# Mutating a nanobody against Arc1

The target, activity-regulated cytoskeleton associated protein 1 (Arc1): SGSGKPAYQIYMEFFQNKQDDHDPIDTFVIQKRALLAQLPSGRHDEETELDLLFGLLNIKYRKHISRHSVHTFKDLLEQGRIIEHNNQED

The starting nanobody: EVQLVESGGGLVQPGGSLRLSCAASGRTSSVLFFGWFRQAPGKGRELVASILSRNDEEYYPDSVEGRFTISRDNAKRMVYLQMNSLRAEDTAVYYCAALARSSGGRASLYWGQGTQVTVSS

Predicted structure:
């Protein structure tokens, strides 16, 4: 089952897949956060979790979102939604 | 695998309230999170509430924080979204979602069929 997996298996699963071209930011981020939540409580602070996730974002987000401008997952989602909205207007 | 069935959508006036329900069945003990997403016409699917199974941590975007509340009843295998102070921009199809592991250990995202919420005077 998913609960009780050793941490190294959680990390392997977390890093296995980058954000797909058609994967919206909201669905990608919540799935990755849910995987990290299986780690022991307090293993990573939010800044560290953002560091772990950021490189897995699809390039269309990473091109436009500075890691320095993001301090919470809420910040990341807000900026990602703006990018998605701008792309839909085109 | 997990099956999700939403109910409780409808027409409501601005400022009104509505409670959505999601009945979960199947391998619900393997769920990592439950969430509510919404999709307005011509827009992408947006997360509006989530609850993590391990620690019940809740997330809400700013657009709904303070107005929407996710909750769950594990005995009944139900997930709820209480929506208060509804606004026209809340009009959308609302989807229940769950990330759940199969017996092979792989996590997959499961979706309900959606329920329409329309906020109109």
């Amino acid at each position: 089952s998913g609960s009780g997996k050793p941490a190294y298996q959680i990390y392997m699963e977390f890093f296995q897949n980058k954000q797909d071209d058609h994967d919206p930011i909201d669905t990608f981020v919540i799935q990755k956060r849910a995987l990290l939540a299986q780690l022991p409580s307090g293993r990573h602070d939010e800044e560290t979790e953002l560091d772990l996730l950021f490189g897995l974002l699809n390039i269309k987000y990473r091109k436009h979102i500075s890691r320095h401008s993001v301090h919470t997952f809420k910040d990341l989602l807000e900026q990602g939604r703006i990018i998605e909205h701008n792309n839909q207007e085109d | 695998e997990v099956q999700l069935v939403e109910s409780g959508g409808g027409l409501v006036q601005p400022g009104g309230s509505l409670r959505l329900s999601c009945a979960a069945s199947g391998r619900t003990s393997s769920v990592l999170f439950f969430g509510w997403f919404r999709q307005a016409p011509g827009k992408g699917r947006e997360l509006v509430a989530s609850i993590l199974s391990r620690n019940d941590e809740e997330y809400y975007p700013d657009s709904v924080e303070g107005r929407f509340t996710i909750s769950r009843d594990n005995a009944k295998r139900m997930v709820y979204l209480q929506m208060n102070s509804l606004r026209a921009e809340d009009t959308a199809v609302y989807y229940c979602a769950a990330l759940a592991r199969s017996s092979g250990g792989r996590a997959s995202l499961y979706w309900g069929q959606g329920t329409q919420v329309t906020v109109s005077s």

The site is mostly helical. Target I30, Q31, A34 and Q38 line its middle, with E13 toward the binder's CDR3 and K74, L77 and R81 toward its CDR2 and framework. Numbering runs sequentially along each chain, not by an antibody scheme. All structures and outcomes here are a structural model's predictions, plausible but unverified. Each trial mutates the incumbent, the best binder so far.

Trial 1. A107T changes a CDR3 alanine that grazes target E13. For this variant, we'd expect binding to be far weaker than the incumbent's. The model cannot place it reliably; perhaps there is no room for a branched side chain here.

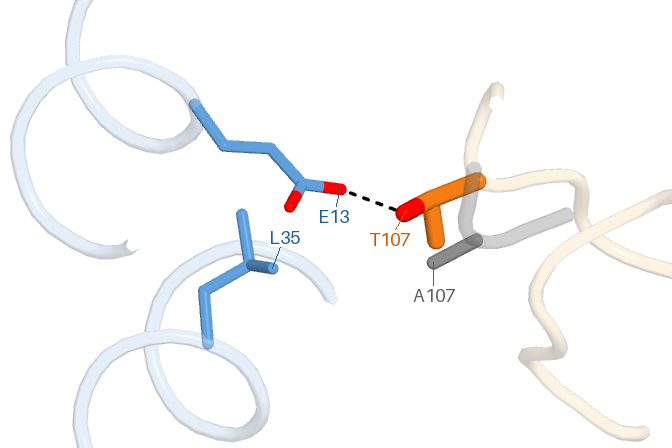
A107T near target E13 and L35, with the old side chain gray, the new one orange and target residues blue. The close-ups each come from a single predicted structure, whose polar contacts are dashed; some don't hold up in repeat predictions, and the text doesn't count them.

Trial 2. L32F and L99F enlarge leucines in CDR1 and CDR3 that rest on target Q38 and Q31, respectively. Applied to this binder, they yield a much looser predicted binder, with no dependable binding arrangement. Either rigid ring might crowd the helix.

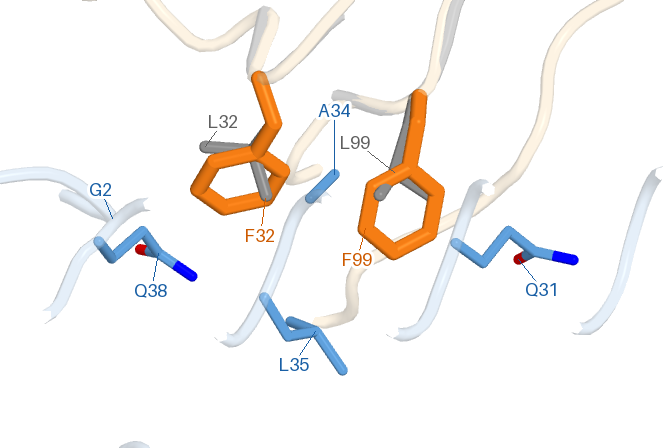
L99F and L32F, laid onto the earlier pose, with target Q31, A34, L35 and Q38.

Trial 3. S50V replaces a CDR2 serine lying against target I30. Applied to the incumbent, it strongly disfavors predicted binding, and its placement is uncertain. Valine looks a natural partner for isoleucine, but the gap may be too narrow.

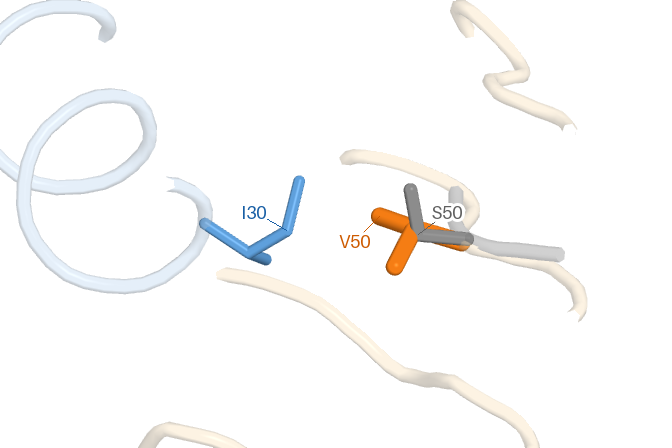
S50V beside target I30.

Trial 4. L52T and Y59W alter CDR2 residues touching target A34 and L77, respectively. Basically, the pair pushes predicted binding sharply downward. No trustworthy complex emerges to show whether lost hydrophobic surface at 52 or added bulk at 59 matters more.

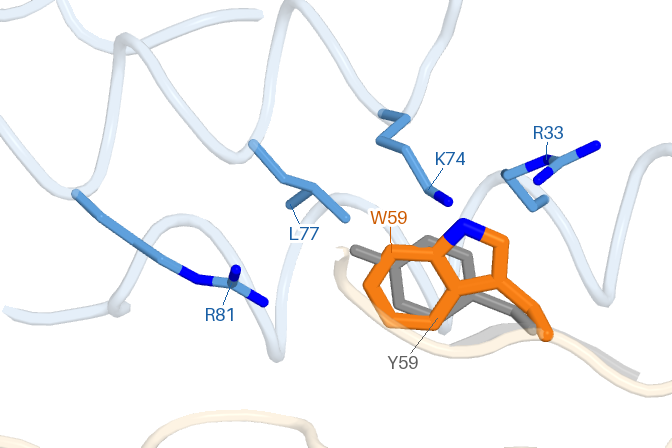
Y59W, laid onto the earlier pose, with target R33, K74, L77 and R81.

Trial 5. R54H replaces a CDR2 arginine that leans on target Q38 and hydrogen-bonds to the backbone of target A37, Q38 and L39. The variant's predicted grip loosens greatly, and the model is unsure where it sits. Histidine's short, rigid ring may neither reach that backbone nor fit beside it.

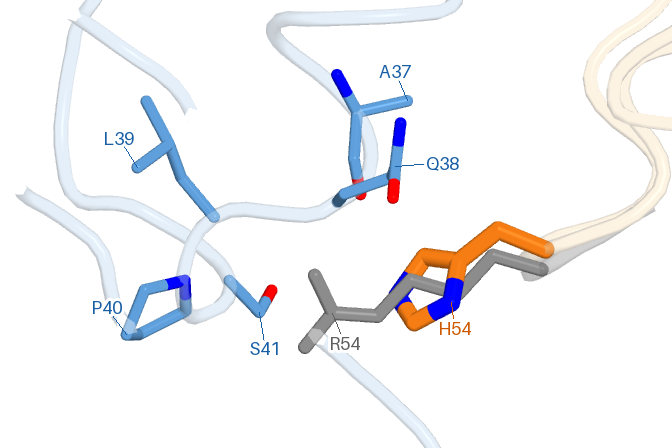
R54H with target A37, Q38, L39, P40 and S41.

Trial 6. S50N changes the serine beside target I30, and R101Q replaces a CDR3 arginine that salt-bridges target E13, hydrogen-bonds to Q38 and sits near the like-charged K5. Set against the incumbent, the variant's predicted binding is far inferior, with no reliable structure. Crowding at 50 or losing the bridge without compensation could be responsible.

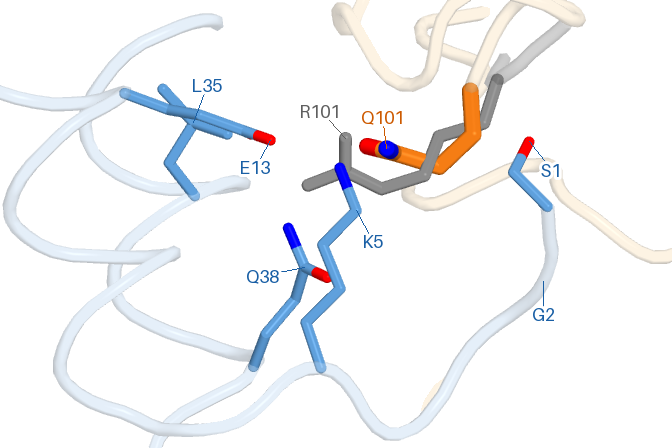
R101Q with target K5, E13, L35 and Q38.

Trial 7. L52I and L109M swap leucines touching target A34 and Q31, respectively. For this variant, we'd expect binding to be far stronger than the incumbent's. I52 now rests against target R33, M109 keeps Q31, and binder D62 gains a backbone hydrogen bond with target E78. Reshaping hydrophobic side chains at similar size may improve the seating, though neither mutation can be credited alone. Both carry forward.

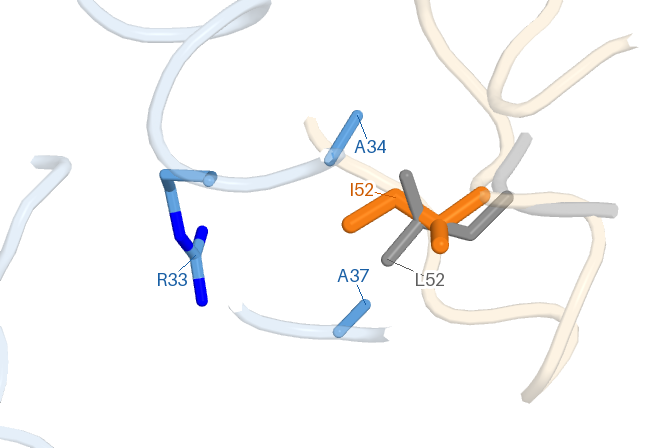
L52I with target R33, A34 and A37.

Trial 8. L32I alters the leucine on target Q38, and R101K the arginine engaging target K5, E13 and Q38. Applied to this binder, they yield a much looser predicted binder that the model cannot settle on the target. Both look conservative, but isoleucine branches nearer the backbone, and lysine offers fewer hydrogen bonds than arginine.

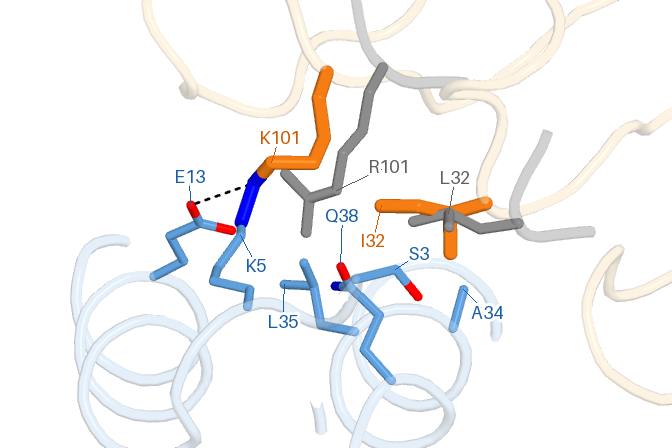
R101K and L32I with target K5, E13, A34, L35 and Q38.

Trial 9. L32E replaces the leucine against target Q38, and R54N the arginine now hydrogen-bonded to that residue's backbone. Applied to the incumbent, the pair strongly disfavors predicted binding and leaves the geometry uncertain. Partly burying a charge at 32 is one plausible cost.

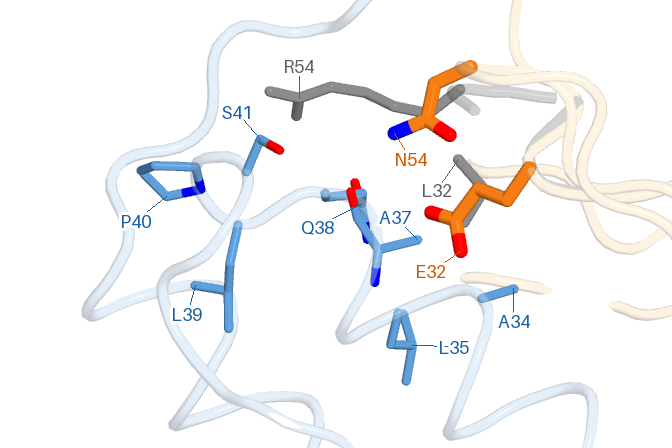
R54N and L32E, laid onto the earlier pose, with target A34, L35, A37 and Q38.

Trial 10. S29D changes a CDR1 serine brushing target S1, and R101L the arginine engaging target K5, E13 and Q38. Basically, they push predicted binding far downward. Neither new residue holds a consistent contact. The binder moves, with I52 reaching target I30 while L47 loses I30 and R81. Leucine apparently supplies nothing in place of arginine's interactions, though D29 may share the blame.

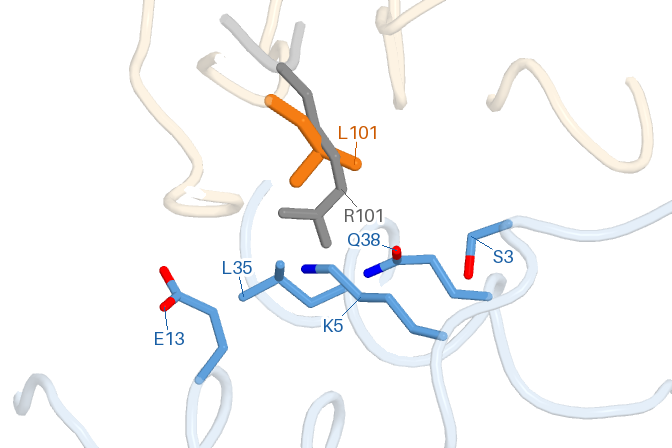
R101L with target K5, E13, L35 and Q38.

Trial 11. Y59N replaces the tyrosine lying against target K74 and L77. The variant's predicted grip loosens. N59 only skims target R33, and binder D62 loses its hydrogen bond with target E78. New contacts from binder F37 and M109 to target D26 and T27 evidently fall short. The cost could come from losing the ring or from accommodating the amide.

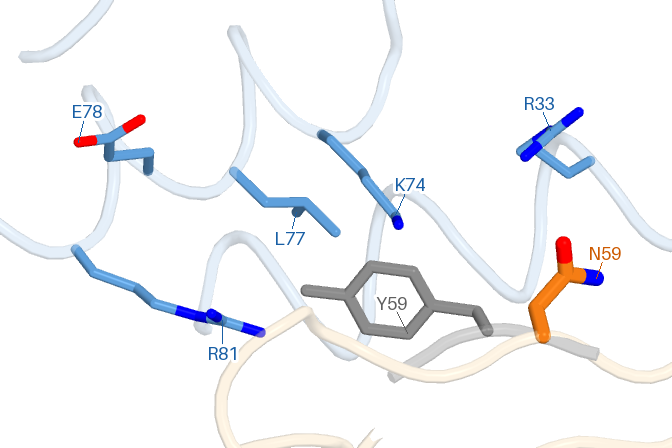
Y59N with target R33, K74, L77, E78 and R81.

Trial 12. L99R replaces the leucine on target Q31, and R101W the arginine engaging target K5, E13 and Q38. Set against the incumbent, the variant's predicted binding is superior. R99 keeps Q31 and takes over the E13 salt bridge, while W101 nestles among target K5, I10, E13 and L35. The binder resettles, with L32 gaining target L35, I52 gaining I30 and A34, and L47 losing its hydrogen bonds. The mutations plausibly cooperate, one relocating the charge away from K5 and the other covering nonpolar surface. Both are kept.

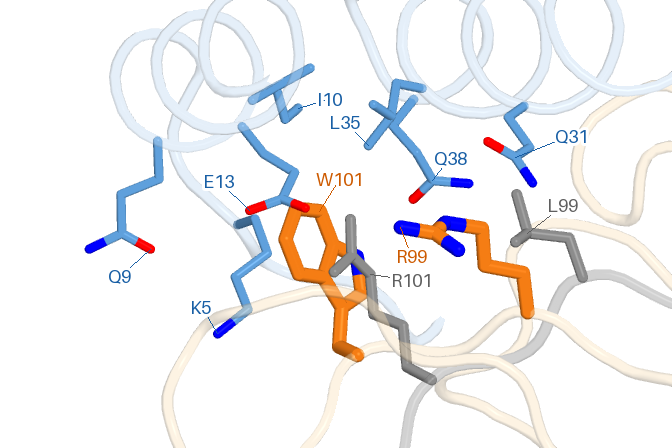
R101W and L99R with target K5, I10, E13, Q31, L35 and Q38.

Trial 13. S50I enlarges the serine on target I30, and R99K changes the arginine contacting target E13 and Q31. For this variant, we'd expect binding to be weaker than the incumbent's. I50 still touches I30, and K99 hydrogen-bonds to Q31 but forms no salt bridge. Binder F33 and I52 lose target I30 and R33, respectively. The missing bridge or crowding at 50 could explain the decline.

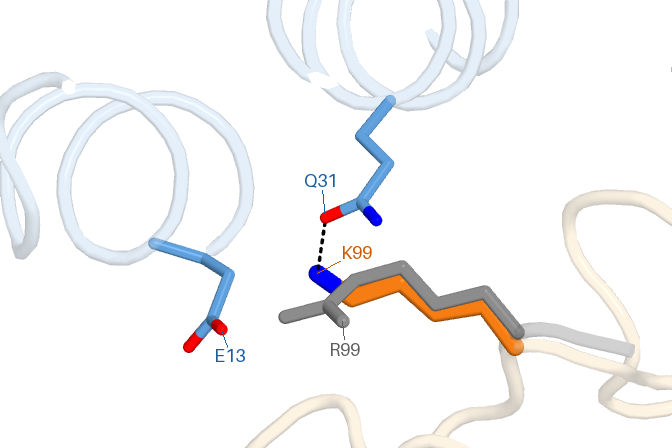
R99K with target E13 and Q31.

Trial 14. I52F enlarges the isoleucine against target I30, R33 and A34, and Y59F removes the hydroxyl from the tyrosine touching target I30 and L77. Applied to this binder, they yield a much looser predicted binder. F52 keeps its partners and adds target A37, which binder R54 loses, and F59 retains only L77. The ring at 52 may displace its neighbor, but the contacts hardly explain so large a drop.

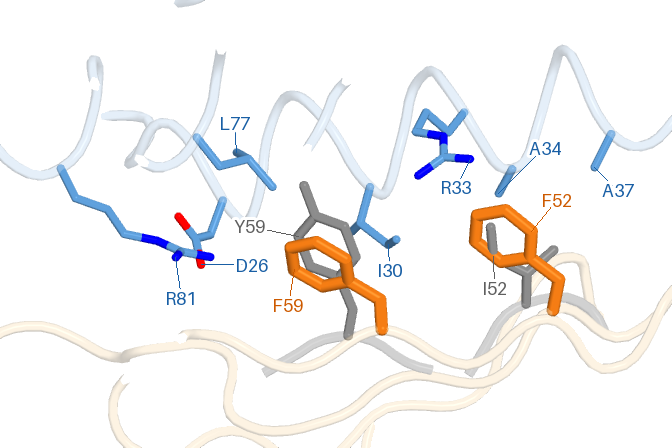
I52F and Y59F with target I30, R33, A34, A37 and L77.

Trial 15. R54A trims the arginine that now lies against target A37 and hydrogen-bonds to its backbone. Applied to the incumbent, it favors predicted binding. A54 sits against target A37 and Q38, and the binder readjusts. Its F33 gains target T27, N55 gains A37 and Y59 hydrogen-bonds to R81, while L32, F33 and I52 each give up some contact. A methyl group probably lets the loop approach the helix in a way histidine's ring would not, although R54H was tested on a different background. R54A carries forward.

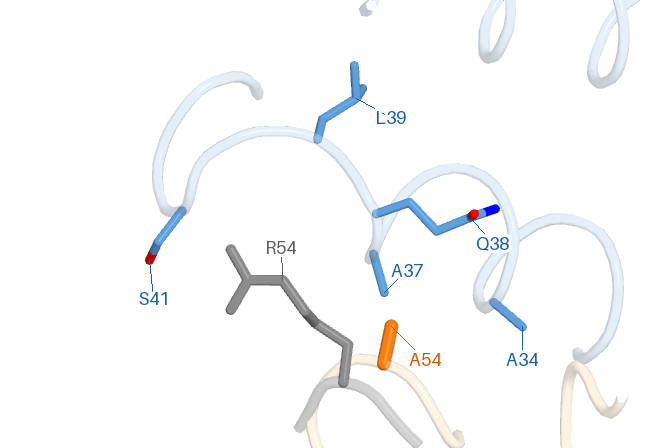
R54A with target A34, A37, Q38, L39 and S41.

Trial 16. N55D changes the asparagine on target A37, and R99L replaces an arginine that now salt-bridges target D23, touches T27 and hydrogen-bonds to Q31. Basically, the pair pushes predicted binding steeply downward. The binder docks differently altogether, with D55 pairing with target R43 and L99 meeting Y11 and F15. Leucine served at 99 earlier, but the design may have come to rely on arginine's anchoring, or the new acid may draw it away.

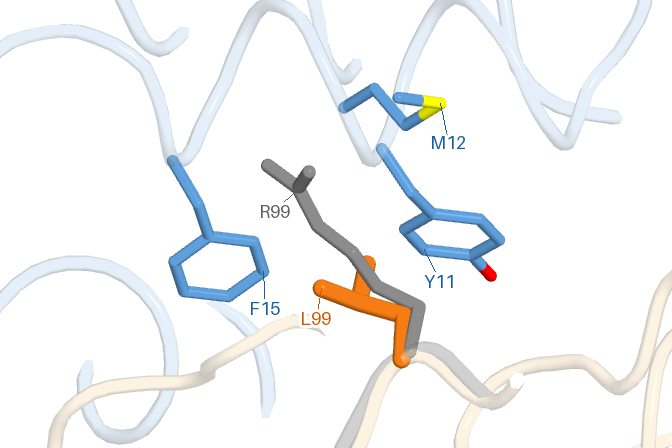
R99L, with the old binder laid onto the new pose, near target Y11, M12 and F15.

Trial 17. L32Q replaces the leucine against target Q31 and L35, and R106S a CDR3 arginine grazing target N17. The variant's predicted grip loosens greatly. Q32 only brushes target Q31, A34 and L35, and S106 makes no lasting contact. Binder F33 and F37 also lose target T27, and A54 loses Q38. Lost hydrophobic packing at 32 seems the likelier cause, though it is not isolated.

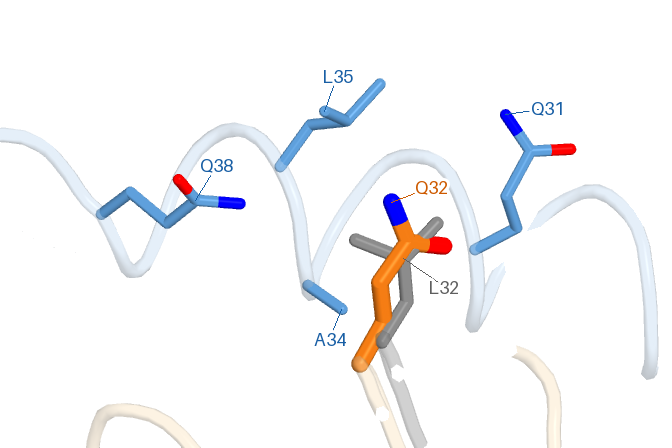
L32Q with target Q31, A34, L35 and Q38.

Trial 18. Y59N replaces the tyrosine that touches target K74 and L77 and hydrogen-bonds to R81, while M109F changes the methionine now on target T27. Set against the incumbent, the variant's predicted binding is inferior. N59 turns to target I30 and F109 keeps T27, but binder Y60 and D62 lose their polar links to target K74. As in trial 11, asparagine may unsettle the adjoining framework.

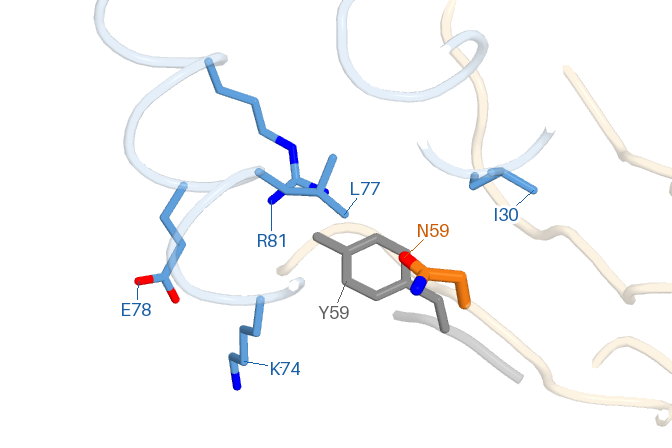
Y59N with target I30, K74, L77, E78 and R81.

Trial 19. Y59S shrinks the same tyrosine, which meets target K74, L77 and R81. For this variant, we'd expect binding to be on par with the incumbent's, and the incumbent stays. S59 keeps no regular contact with the target. The ring therefore appears dispensable here, suggesting that the earlier losses reflect a poor fit of asparagine itself.

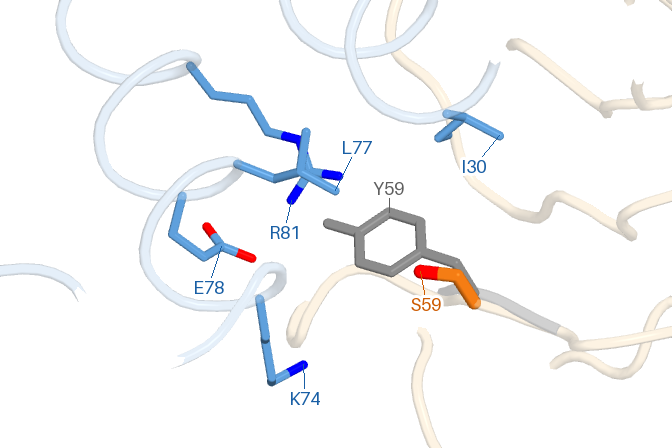
Y59S with target I30, K74, L77, E78 and R81.

The best design is the one from trial 15, carrying L52I, R54A, L99R, R101W and L109M. Its interface is confidently modelled, and its predicted binding is far stronger than the starting design's.

Its sequence: EVQLVESGGGLVQPGGSLRLSCAASGRTSSVLFFGWFRQAPGKGRELVASIISANDEEYYPDSVEGRFTISRDNAKRMVYLQMNSLRAEDTAVYYCAARAWSSGGRASMYWGQGTQVTVSS

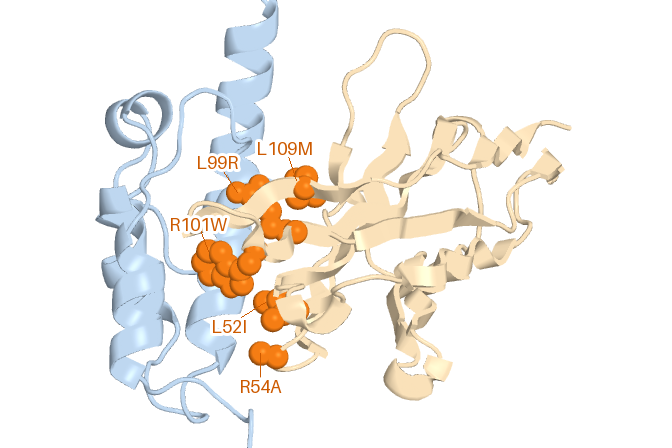
The final complex, with the target pale blue, the binder pale orange and side chains that differ from the start as orange spheres.

The predictions favor a binder that fits closely along the target helix from T27 to Q38. Binder L32 covers target Q31 and L35, F33 covers T27, I30 and Q31, I52 meets R33 and A34, and M109 meets T27. Small residues suit the apparently tight spots: serine at 50, alanine at 54 and alanine at 107. In CDR3, the predictions favor arginine at 99, reaching a target acid and Q31, together with tryptophan at 101 against target E13 and L35.

Polar contacts flank this core, with binder E57 pairing with target R33, and Y60, D62 and E65 engaging target K74, though none of these binder residues was mutated. Position 59 accepts tyrosine or serine despite their very different contacts.

The predictions disfavor valine at 50, histidine at 54, asparagine at 59 and threonine at 107. On the weaker evidence of paired mutations, they also argue against replacing L32, enlarging S50, putting threonine or phenylalanine at 52, or giving up R99 once W101 is in place.